Target, a TusA family sulfurtransferase from Bacillales: MSEPTVTESVDARGSYCPGPLMELVKTIKSAQVGDVIEILSNDEGSAKDIPVWVKKMKHELVYRKKVNDYWKIAIRKKH

Starting antibody Fv: VH: EVQLLESGGGLVQPGGSLRLSCAASGFTDSKQMMAWVRQAPGKGLEWVSLLLDYGNRTYYADSVKGRFTISRDNSKNTLFLQMNRLRVEDTAVYFCVRNIRKGNYALHLWGRGTLVTVSS VL: DIQMTQSPSTLSASVGDRVTMTCRASQTILHFVAWYQQKPGKAPKLLIYQASKLASGIPSRFSGSGSGTEFTLTISSLQPDDVATYYCQQALLDITFGLGTKVEIK

Structure prediction before any mutation:
């Protein structure tokens, strides 16, 4: 199974909720439709909130996986 | 307890510049966000700018973009707001604010404010 | 851009009354809402964070609720010390305050 090409990866490790989501929202605003934005976070609250926000905003959650002590969360801008 | 004290306010003509400072005392190791919030006389609260501790990321309200710059010194104890090309509409009390609790961006600490008056 | 609409703009009530004010966001902000109390000539004071959590030192008569786009601050039994202006605030993008609700004793 191949993973999509990440257009931009944002390292938000060290920040707490809602910081990582705030960075994701800002990055999506300047991205093109179809872009894949990855966010790195070691905050458990953010790992729960980002997928909820992505769904409510009707973007696509590409993956959400834990790598050792942090999360990689990728979304595709749909609009 | 951590205390915030703003300085640098005053009377300035339209088009002028001011630099606000905010000194923190006490231990603030758990903070995530530092910001400036202003309040025009008789009006509500308006955020101006914020700085996230991680990555030194900065954000600005549309009304001040390109004119104001938020920064901090190397010690992270002093927050600055450089205000250029000031307008009458920038007249307000400017509050320095910080969060201190992990997991939220609520504005826990507020300074007393410093008045900026922009008038000819 | 997220707009925060507070209502009512002014609220008059008697001591002991249950007082409710609302804040509506123009799009979902999940639970990223805080409430502040401000008295004339003073800096605002944090009351509620993350929509429903009481800040340290705040009396238990204050409570918050809501998620998504609609949020409520409640004072279960209004006291004279609660005469103030109350602001909601979101911290998702371009942190925004509501215009405030002024609470008065009639």
């Amino acid at each position: 199974m191949s993973e999509p090409t990440v257009t931009e990866s944002v390292d938000a490790r060290g920040s707490y909720c809602p910081g990582p989501l705030m960075e994701l929202v800002k990055t999506i605003k300047s991205a093109q439709v179809g872009d894949v934005i990855e966010i790195l976070s070691n905050d458990e609250g953010s790992a729960k909130d980002i997928p909820v926000w992505v769904k409510k905003m009707k973007h696509e959650l590409v993956y959400r996986k834990k790598v050792n002590d942090y999360w990689k969360i990728a979304i595709r801008k749909k609009h | 307890e951590v205390q915030l004290l703003e300085s640098g306010g005053g009377l300035v003509q339209p088009g002028g510049s001011l630099r606000l400072s905010c000194a923190a005392s006490g231990f603030t190791d758990s903070k995530q966000m530092m910001a400036w919030v202003r309040q025009a006389p008789g009006k509500g609260l308006e955020w101006v700018s914020l700085l996230l501790d991680y990555g030194n990321r900065t954000y600005y309200a549309d009304s001040v973009k390109g004119r104001f710059t938020i920064s901090r010194d190397n010690s992270k104890n002093t927050l600055f707001l450089q205000m250029n090309r000031l307008r009458v509409e920038d007249t307000a009390v400017y509050f320095c604010v910080r969060n201190i609790r992990k997991g939220n961006y609520a504005l826990h600490l507020w300074g007393r404010g410093t008045l900026v008056t922009v008038s000819s | 851009d997220i707009q925060m609409t507070q209502s009512p703009s002014t609220l008059s009530a008697s001591v002991g009354d249950r007082v409710t004010m609302t804040c509506r966001a123009s799009q979902t902000i999940l639970h990223f809402v805080a409430w502040y109390q401000q008295k004339p000539g003073k800096a605002p004071k944090l009351l509620i964070y993350q929509a429903s959590k009481l800040a340290s030192g705040i009396p238990s008569r204050f409570s918050g609720s809501g998620s998504g786009t609609e949020f409520t601050l409640t004072i279960s039994s209004l006291q004279p010390d609660d005469v103030a202006t109350y602001y909601c605030q979101q911290a998702l993008l371009d942190i925004t305050f509501g215009l405030g609700t002024k609470v008065e004793i009639k």

The site spans a target loop, Ala12 to Pro18, the following helix from Gly19 to Lys29, and a helical stretch from Asp49 to Met57. The heavy chain lies mainly against the loop, Met22 and Glu23, while the light chain reaches Leu21, Val25, Lys29 and the second stretch. Antibody residues carry H: or L: and are numbered sequentially along each chain; target residues have no prefix.

All structures are computer models, and every effect on binding is a prediction drawn from them, not a measurement. Each design is built on and compared with the template, the best sequence up to that point.

## Design 1

Replacing H:Lys102 with Leu and H:Gly103 with Thr in CDR-H3 leaves predicted affinity about the same. Lysine rests against Tyr16, which leucine only grazes, and threonine stays as marginal to Tyr16 and Cys17 as glycine. A new contact between H:Leu50 and Met22 may offset the loss. The starting sequence remains the template.

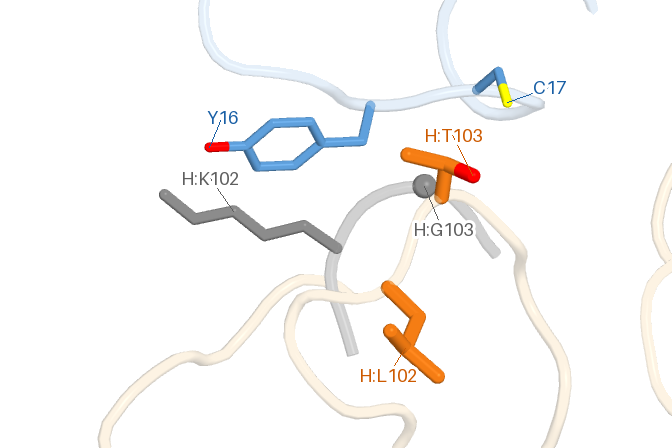
H:Lys102 to Leu and H:Gly103 to Thr beside Tyr16 and Cys17, with old side chains gray, new ones orange and target residues blue. These views use one predicted model apiece and draw its polar contacts as dashes; some don't hold up in repeat predictions, and the text doesn't count them.

## Design 2

With L:Leu92 to Tyr in CDR-L3, predicted affinity decreases sharply. Leucine makes a hydrophobic contact with Leu21, whereas the tyrosine variant cannot be placed reliably on the target. The ring may be too bulky for this space, and leucine stays.

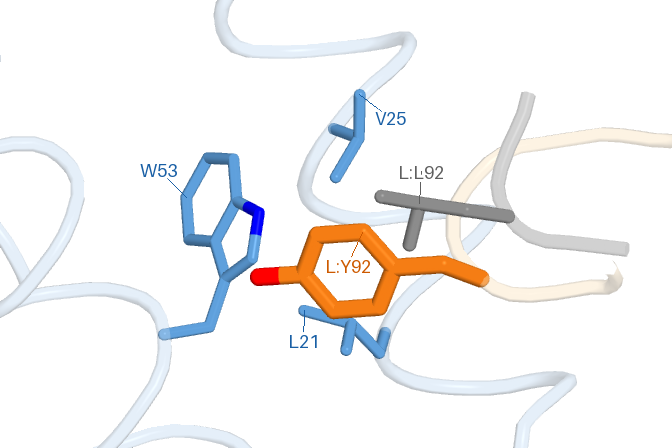
L:Leu92 to Tyr, overlaid on the earlier design's pose, with Leu21, Val25 and Trp53.

## Design 3

H:Tyr54 to Glu in CDR-H2, together with L:Leu93 to Phe in CDR-L3, decreases predicted affinity. In the template, the tyrosine lies against Ala12, Ser15 and Glu23, and the leucine against Val25. The variant has no dependable pose. Repulsion between glutamate and Glu23 is conceivable, but neither replacement can be singled out, and neither is kept.

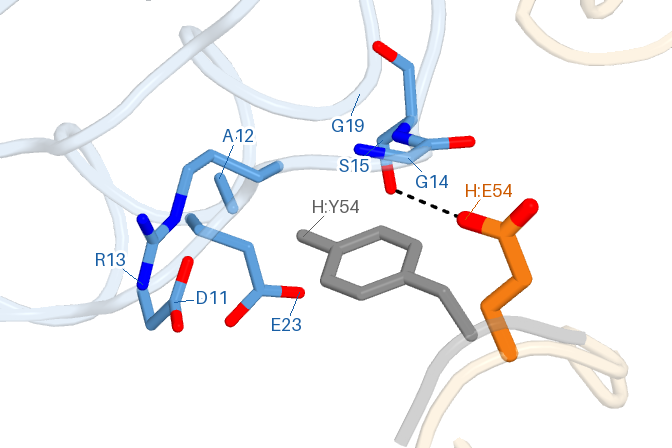
H:Tyr54 to Glu beside the Asp11 to Ser15 segment, Gly19 and Glu23.

## Design 4

L:Leu93 to Tyr makes little difference to predicted affinity. Tyrosine preserves the Val25 contact and adds a hydrogen bond to Trp53, so an aromatic ring can fit here. Elsewhere, H:Asp53 gains a hydrogen bond to Ser15 while H:Tyr54 loses Ala12 and Ser15. These shifts may cancel, and the template stands.

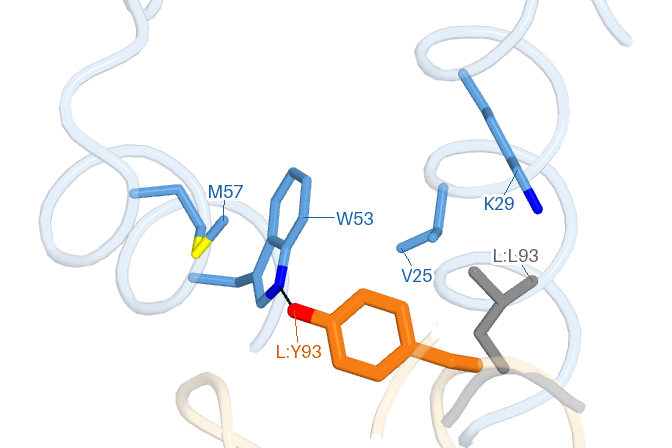
L:Leu93 to Tyr with Val25, Lys29, Trp53 and Met57.

## Design 5

Predicted affinity holds roughly steady with H:Tyr105 to Asn in CDR-H3. The ring covers Pro18, Gly19 and Met22, while the smaller amide reaches only Pro18. H:Leu50 picks up Met22 and L:Leu30 picks up Val52, perhaps compensating. Tyrosine is retained, though it appears replaceable.

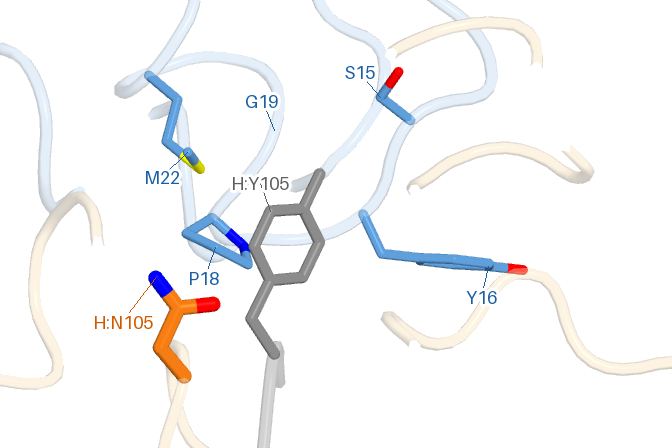
H:Tyr105 to Asn with Ser15, Tyr16, Pro18, Gly19 and Met22.

## Design 6

L:Asp94 to Gly in CDR-L3 increases predicted affinity. Aspartate only brushes Lys29 and glycine only brushes Met22, so the contacts do not explain the gain. Glycine may let the loop settle more easily, or spare the cost of stripping water from a poorly paired charge. This design becomes the template.

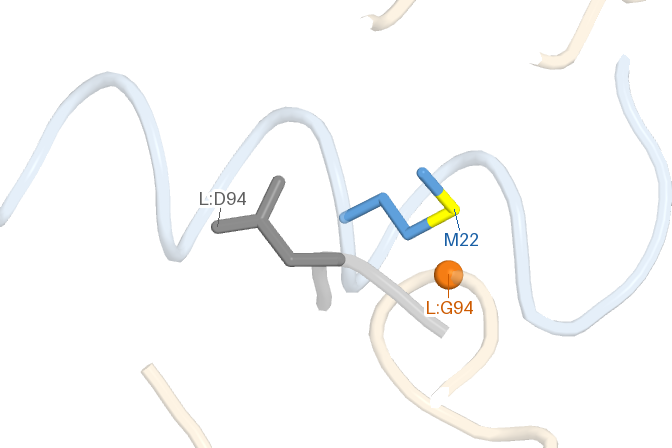
L:Asp94 to Gly near Met22, with the old binder overlaid on the new pose.

## Design 7

Combining L:Thr28 to Arg in CDR-L1 with L:Leu92 to Phe brings a large decrease in predicted affinity. Threonine sits against Lys56 and leucine against Leu21, but the variant's placement is uncertain. Arginine could repel Lys56, and phenylalanine may crowd the site as tyrosine seems to in design 2. Their effects cannot be separated, and both are dropped.

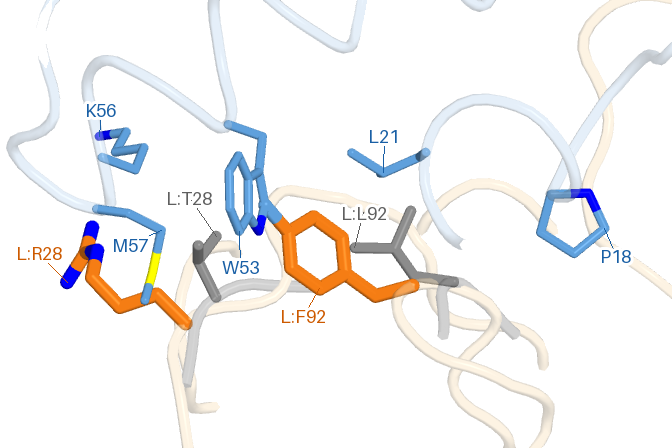
L:Leu92 to Phe and L:Thr28 to Arg with Pro18, Leu21, Trp53, Lys56 and Met57.

## Design 8

H:Tyr105 to Trp with L:Leu92 to Val leaves predicted affinity essentially level. Despite its size, tryptophan keeps Pro18 but gives up Met22. Valine maintains the Leu21 contact and adds Val25, and L:Phe32 now meets Leu21 too. A small hydrophobic residue seems acceptable at L:92, but the pair is not carried forward.

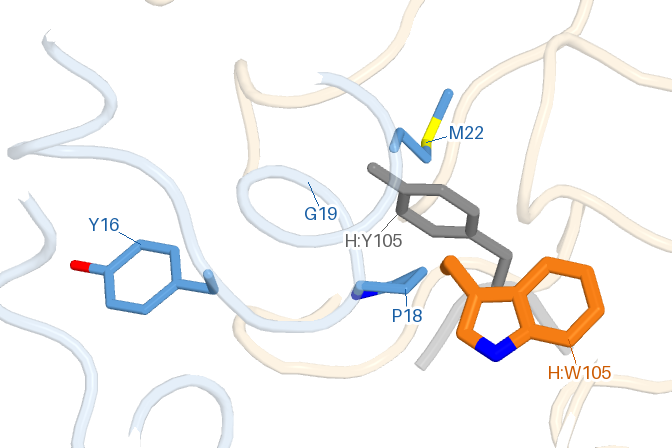
H:Tyr105 to Trp with Tyr16, Pro18, Gly19 and Met22.

## Design 9

On replacing L:Leu93 with Asp, predicted affinity increases greatly. Aspartate still lies against Val25, but also contacts Lys29 and forms a salt bridge with it. L:Gln27 gains Met57 as well. Neither leucine nor tyrosine can offer this charge pairing, which is the likely source of the gain. L:Asp93 joins L:Gly94 in the template.

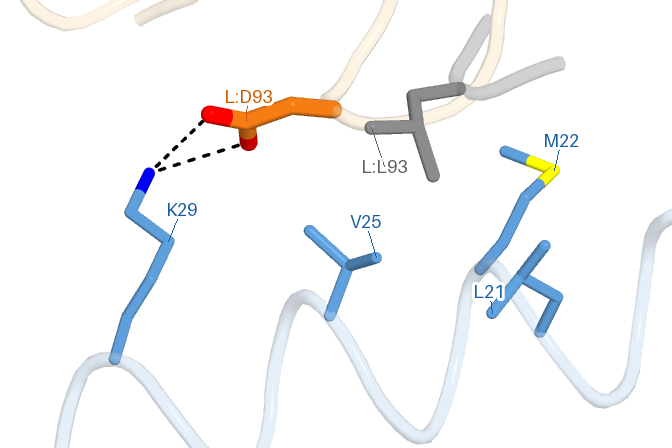
L:Leu93 to Asp with Leu21, Met22, Val25 and Lys29.

## Design 10

H:Leu52 to Thr in CDR-H2 has no clear effect on predicted affinity. Leucine has no consistent partner on the target, and threonine only skims Glu23, perhaps being too short to engage the surface. New contacts from H:Leu50 to Met22 and H:Asp53 to Ser15 bring no net benefit. The template is unchanged.

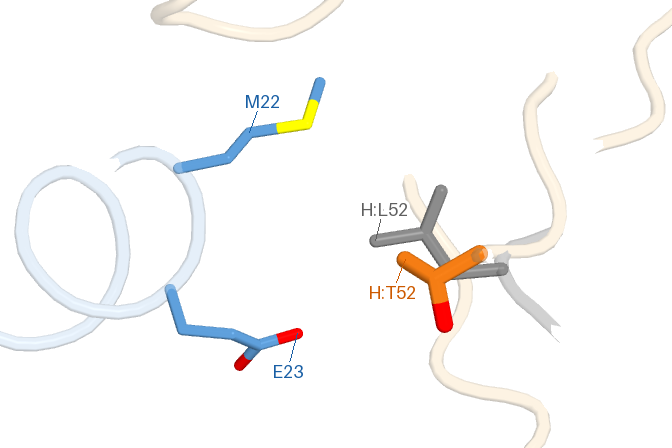
H:Leu52 to Thr with Met22 and Glu23.

## Design 11

Predicted affinity decreases steeply with L:Leu92 to Gln. Leucine nestles against Pro18 and Leu21, and glutamine leaves both for Trp53. L:Asp93 also loses its close packing with Lys29, while L:Thr28 loses Met57 and L:Leu30 loses Asp49. A polar amide seems ill suited to this hydrophobic patch and may unsettle its neighbours. Leucine stays.

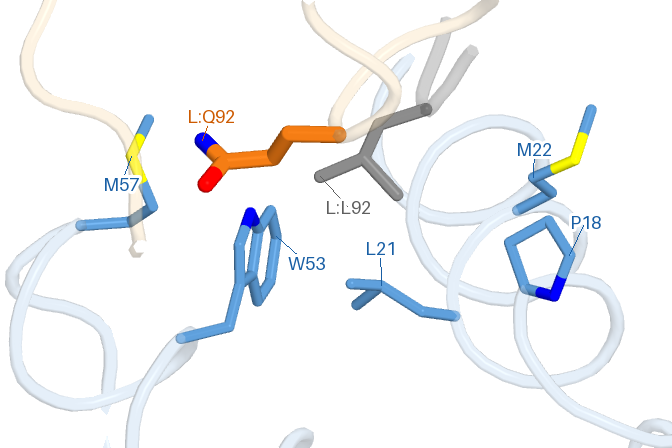
L:Leu92 to Gln with Pro18, Leu21, Met22, Trp53 and Met57.

## Design 12

L:Leu92 to Tyr plus L:Asp93 to Glu produces a large decrease in predicted affinity. The template's contacts with Pro18, Leu21, Val25 and Lys29 cannot be followed, because the variant yields no trustworthy model of the complex. Tyrosine alone has a similar effect in design 2, so this says little about glutamate, which preserves the negative charge. Neither is adopted.

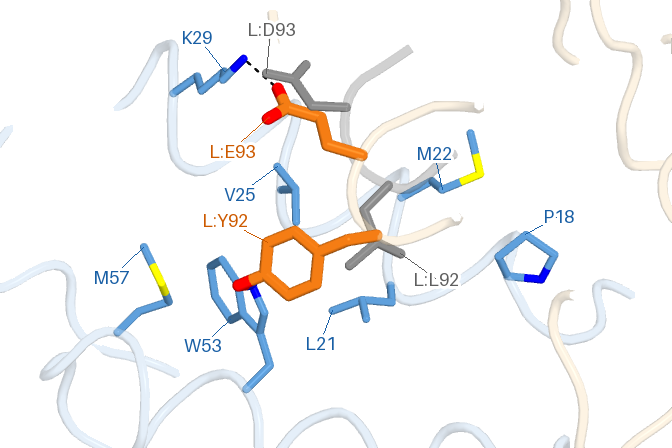
L:Leu92 to Tyr and L:Asp93 to Glu with Pro18, Leu21, Met22, Val25, Lys29, Trp53 and Met57.

## Design 13

Pairing H:Leu52 to Glu with L:Leu92 to Val increases predicted affinity. Glutamate hydrogen-bonds to Ser15 from a previously idle position, and valine keeps Leu21 while releasing Pro18. H:Gln32 gains a hydrogen bond to the Tyr16 backbone, although H:Tyr54 loses Ser15 and L:Leu30 loses Lys56. Glutamate's reach to the serine hydroxyl is a plausible cause, but neither replacement is tested alone. Both enter the template.

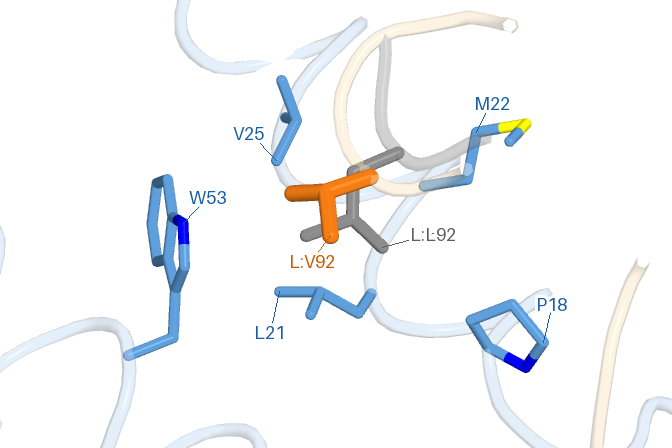
L:Leu92 to Val with Pro18, Leu21, Met22, Val25 and Trp53.

## Design 14

With H:Tyr54 to Arg and H:Tyr59 to Phe, both in CDR-H2, predicted affinity is largely unchanged. Arginine takes over tyrosine's contact with Gly14. Phenylalanine still lies along Met22, Glu23 and Lys26, but lacks the hydroxyl that bonds to Glu23. The ring may matter more than that bond, unless arginine masks a loss. Both tyrosines stay.

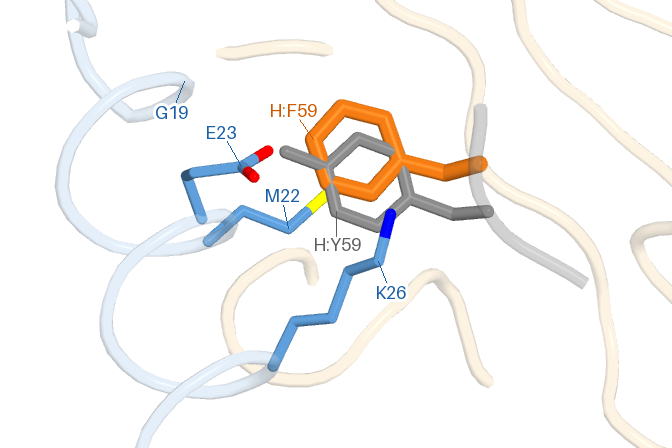
H:Tyr59 to Phe with Gly19, Met22, Glu23 and Lys26.

## Design 15

Predicted affinity increases with H:Tyr54 to Ser and, in CDR-L3, L:Ala91 to Ser. H:Ser54 trades the Gly14 contact for a hydrogen bond to Ser15, while L:91 remains at the fringe of Pro18 and Met22. H:Asp53 now meets Ser15 and bonds to the Tyr16 backbone, and H:Leu50 gains Met22. Backbone hydrogen bonds from H:Gln32 to Tyr16 and H:Arg57 to Asp11 disappear. A smaller residue may let CDR-H2 fit the target loop better, though the credit belongs to the pair, and both are carried forward.

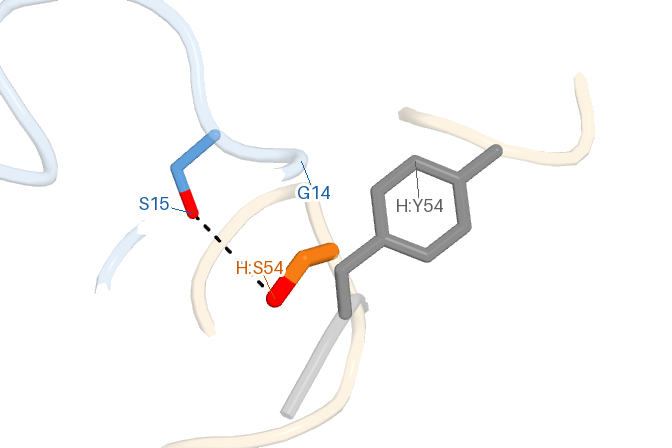
H:Tyr54 to Ser with Gly14 and Ser15.

## Design 16

L:Phe32 to Asn in CDR-L1 decreases predicted affinity. The ring spans Cys17, Pro18, Leu21 and Asp49, whereas asparagine makes only glancing contact with the first three. H:Asp53 also loses Ser15 and Tyr16, and H:Leu50 loses Met22. A small polar group probably cannot cover this mostly nonpolar surface, so phenylalanine is retained.

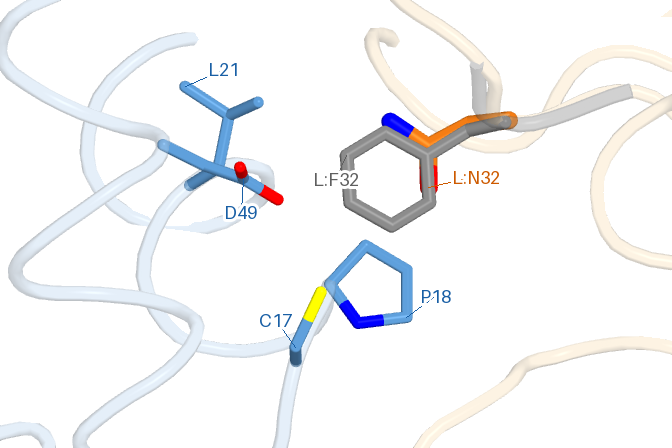
L:Phe32 to Asn with Cys17, Pro18, Leu21 and Asp49.

## Design 17

After H:Asn104 to Ile in CDR-H3 and L:Gly94 to Tyr, predicted affinity decreases markedly. The backbone hydrogen bond between H:104 and Cys17 is lost, and tyrosine achieves only faint contact with Met22, Lys26 and Lys29. H:Ser54 also loses its bond to Ser15, and L:Phe32 loses Leu21. Either a branched side chain or the loss of glycine's flexibility could distort a loop. The template is kept.

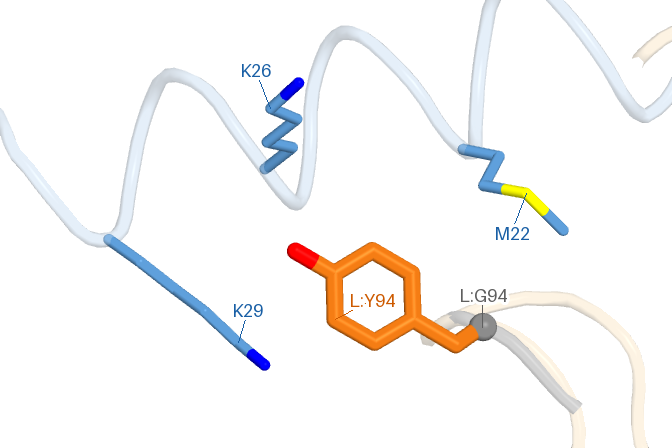
L:Gly94 to Tyr with Met22, Lys26 and Lys29.

## What the predictions favor

The best overall is design 15, with a confidently modelled interface and much higher predicted affinity than the start. It carries H:Leu52 to Glu, H:Tyr54 to Ser, L:Ala91 to Ser, L:Leu92 to Val, L:Leu93 to Asp and L:Asp94 to Gly.

Final sequence: VH: EVQLLESGGGLVQPGGSLRLSCAASGFTDSKQMMAWVRQAPGKGLEWVSLLEDSGNRTYYADSVKGRFTISRDNSKNTLFLQMNRLRVEDTAVYFCVRNIRKGNYALHLWGRGTLVTVSS VL: DIQMTQSPSTLSASVGDRVTMTCRASQTILHFVAWYQQKPGKAPKLLIYQASKLASGIPSRFSGSGSGTEFTLTISSLQPDDVATYYCQQSVDGITFGLGTKVEIK

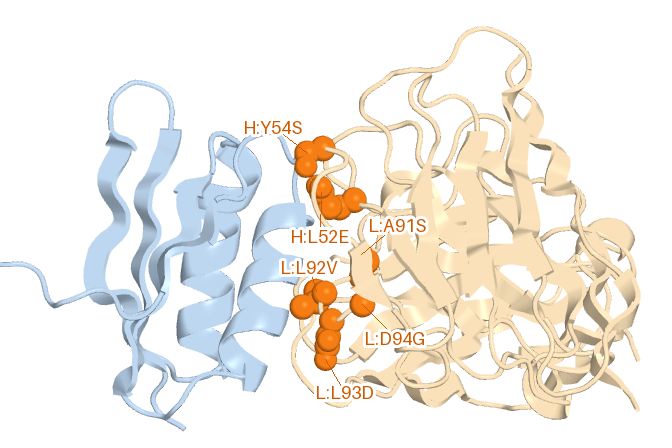
The final complex, with the target pale blue, the binder pale orange and side chains that differ from the start as orange spheres.

The predictions favor nonpolar cover over Pro18 and Leu21, from an aromatic ring at L:32 and a compact aliphatic residue, leucine or valine, at L:92. Next to this patch they favor aspartate at L:93, which joins L:Asp1 in pairing with Lys29, and glycine at L:94.

Around Ser15 and Tyr16 they favor hydrogen-bonding groups, supplied by H:Glu52, H:Asp53 and H:Ser54, although the evidence for H:52 and H:54 comes from paired replacements. The final model also relies on the salt bridge from H:Arg57 to Glu23, a ring at H:59 along Met22 and Lys26, and the backbone bond from H:Asn104 to Cys17. H:102, H:103 and H:105 appear more forgiving.

The clearest choices to avoid are an aromatic ring or a polar amide at L:92 and a small polar residue at L:32. Isoleucine at H:104 combined with tyrosine at L:94 is also strongly disfavored in the predictions.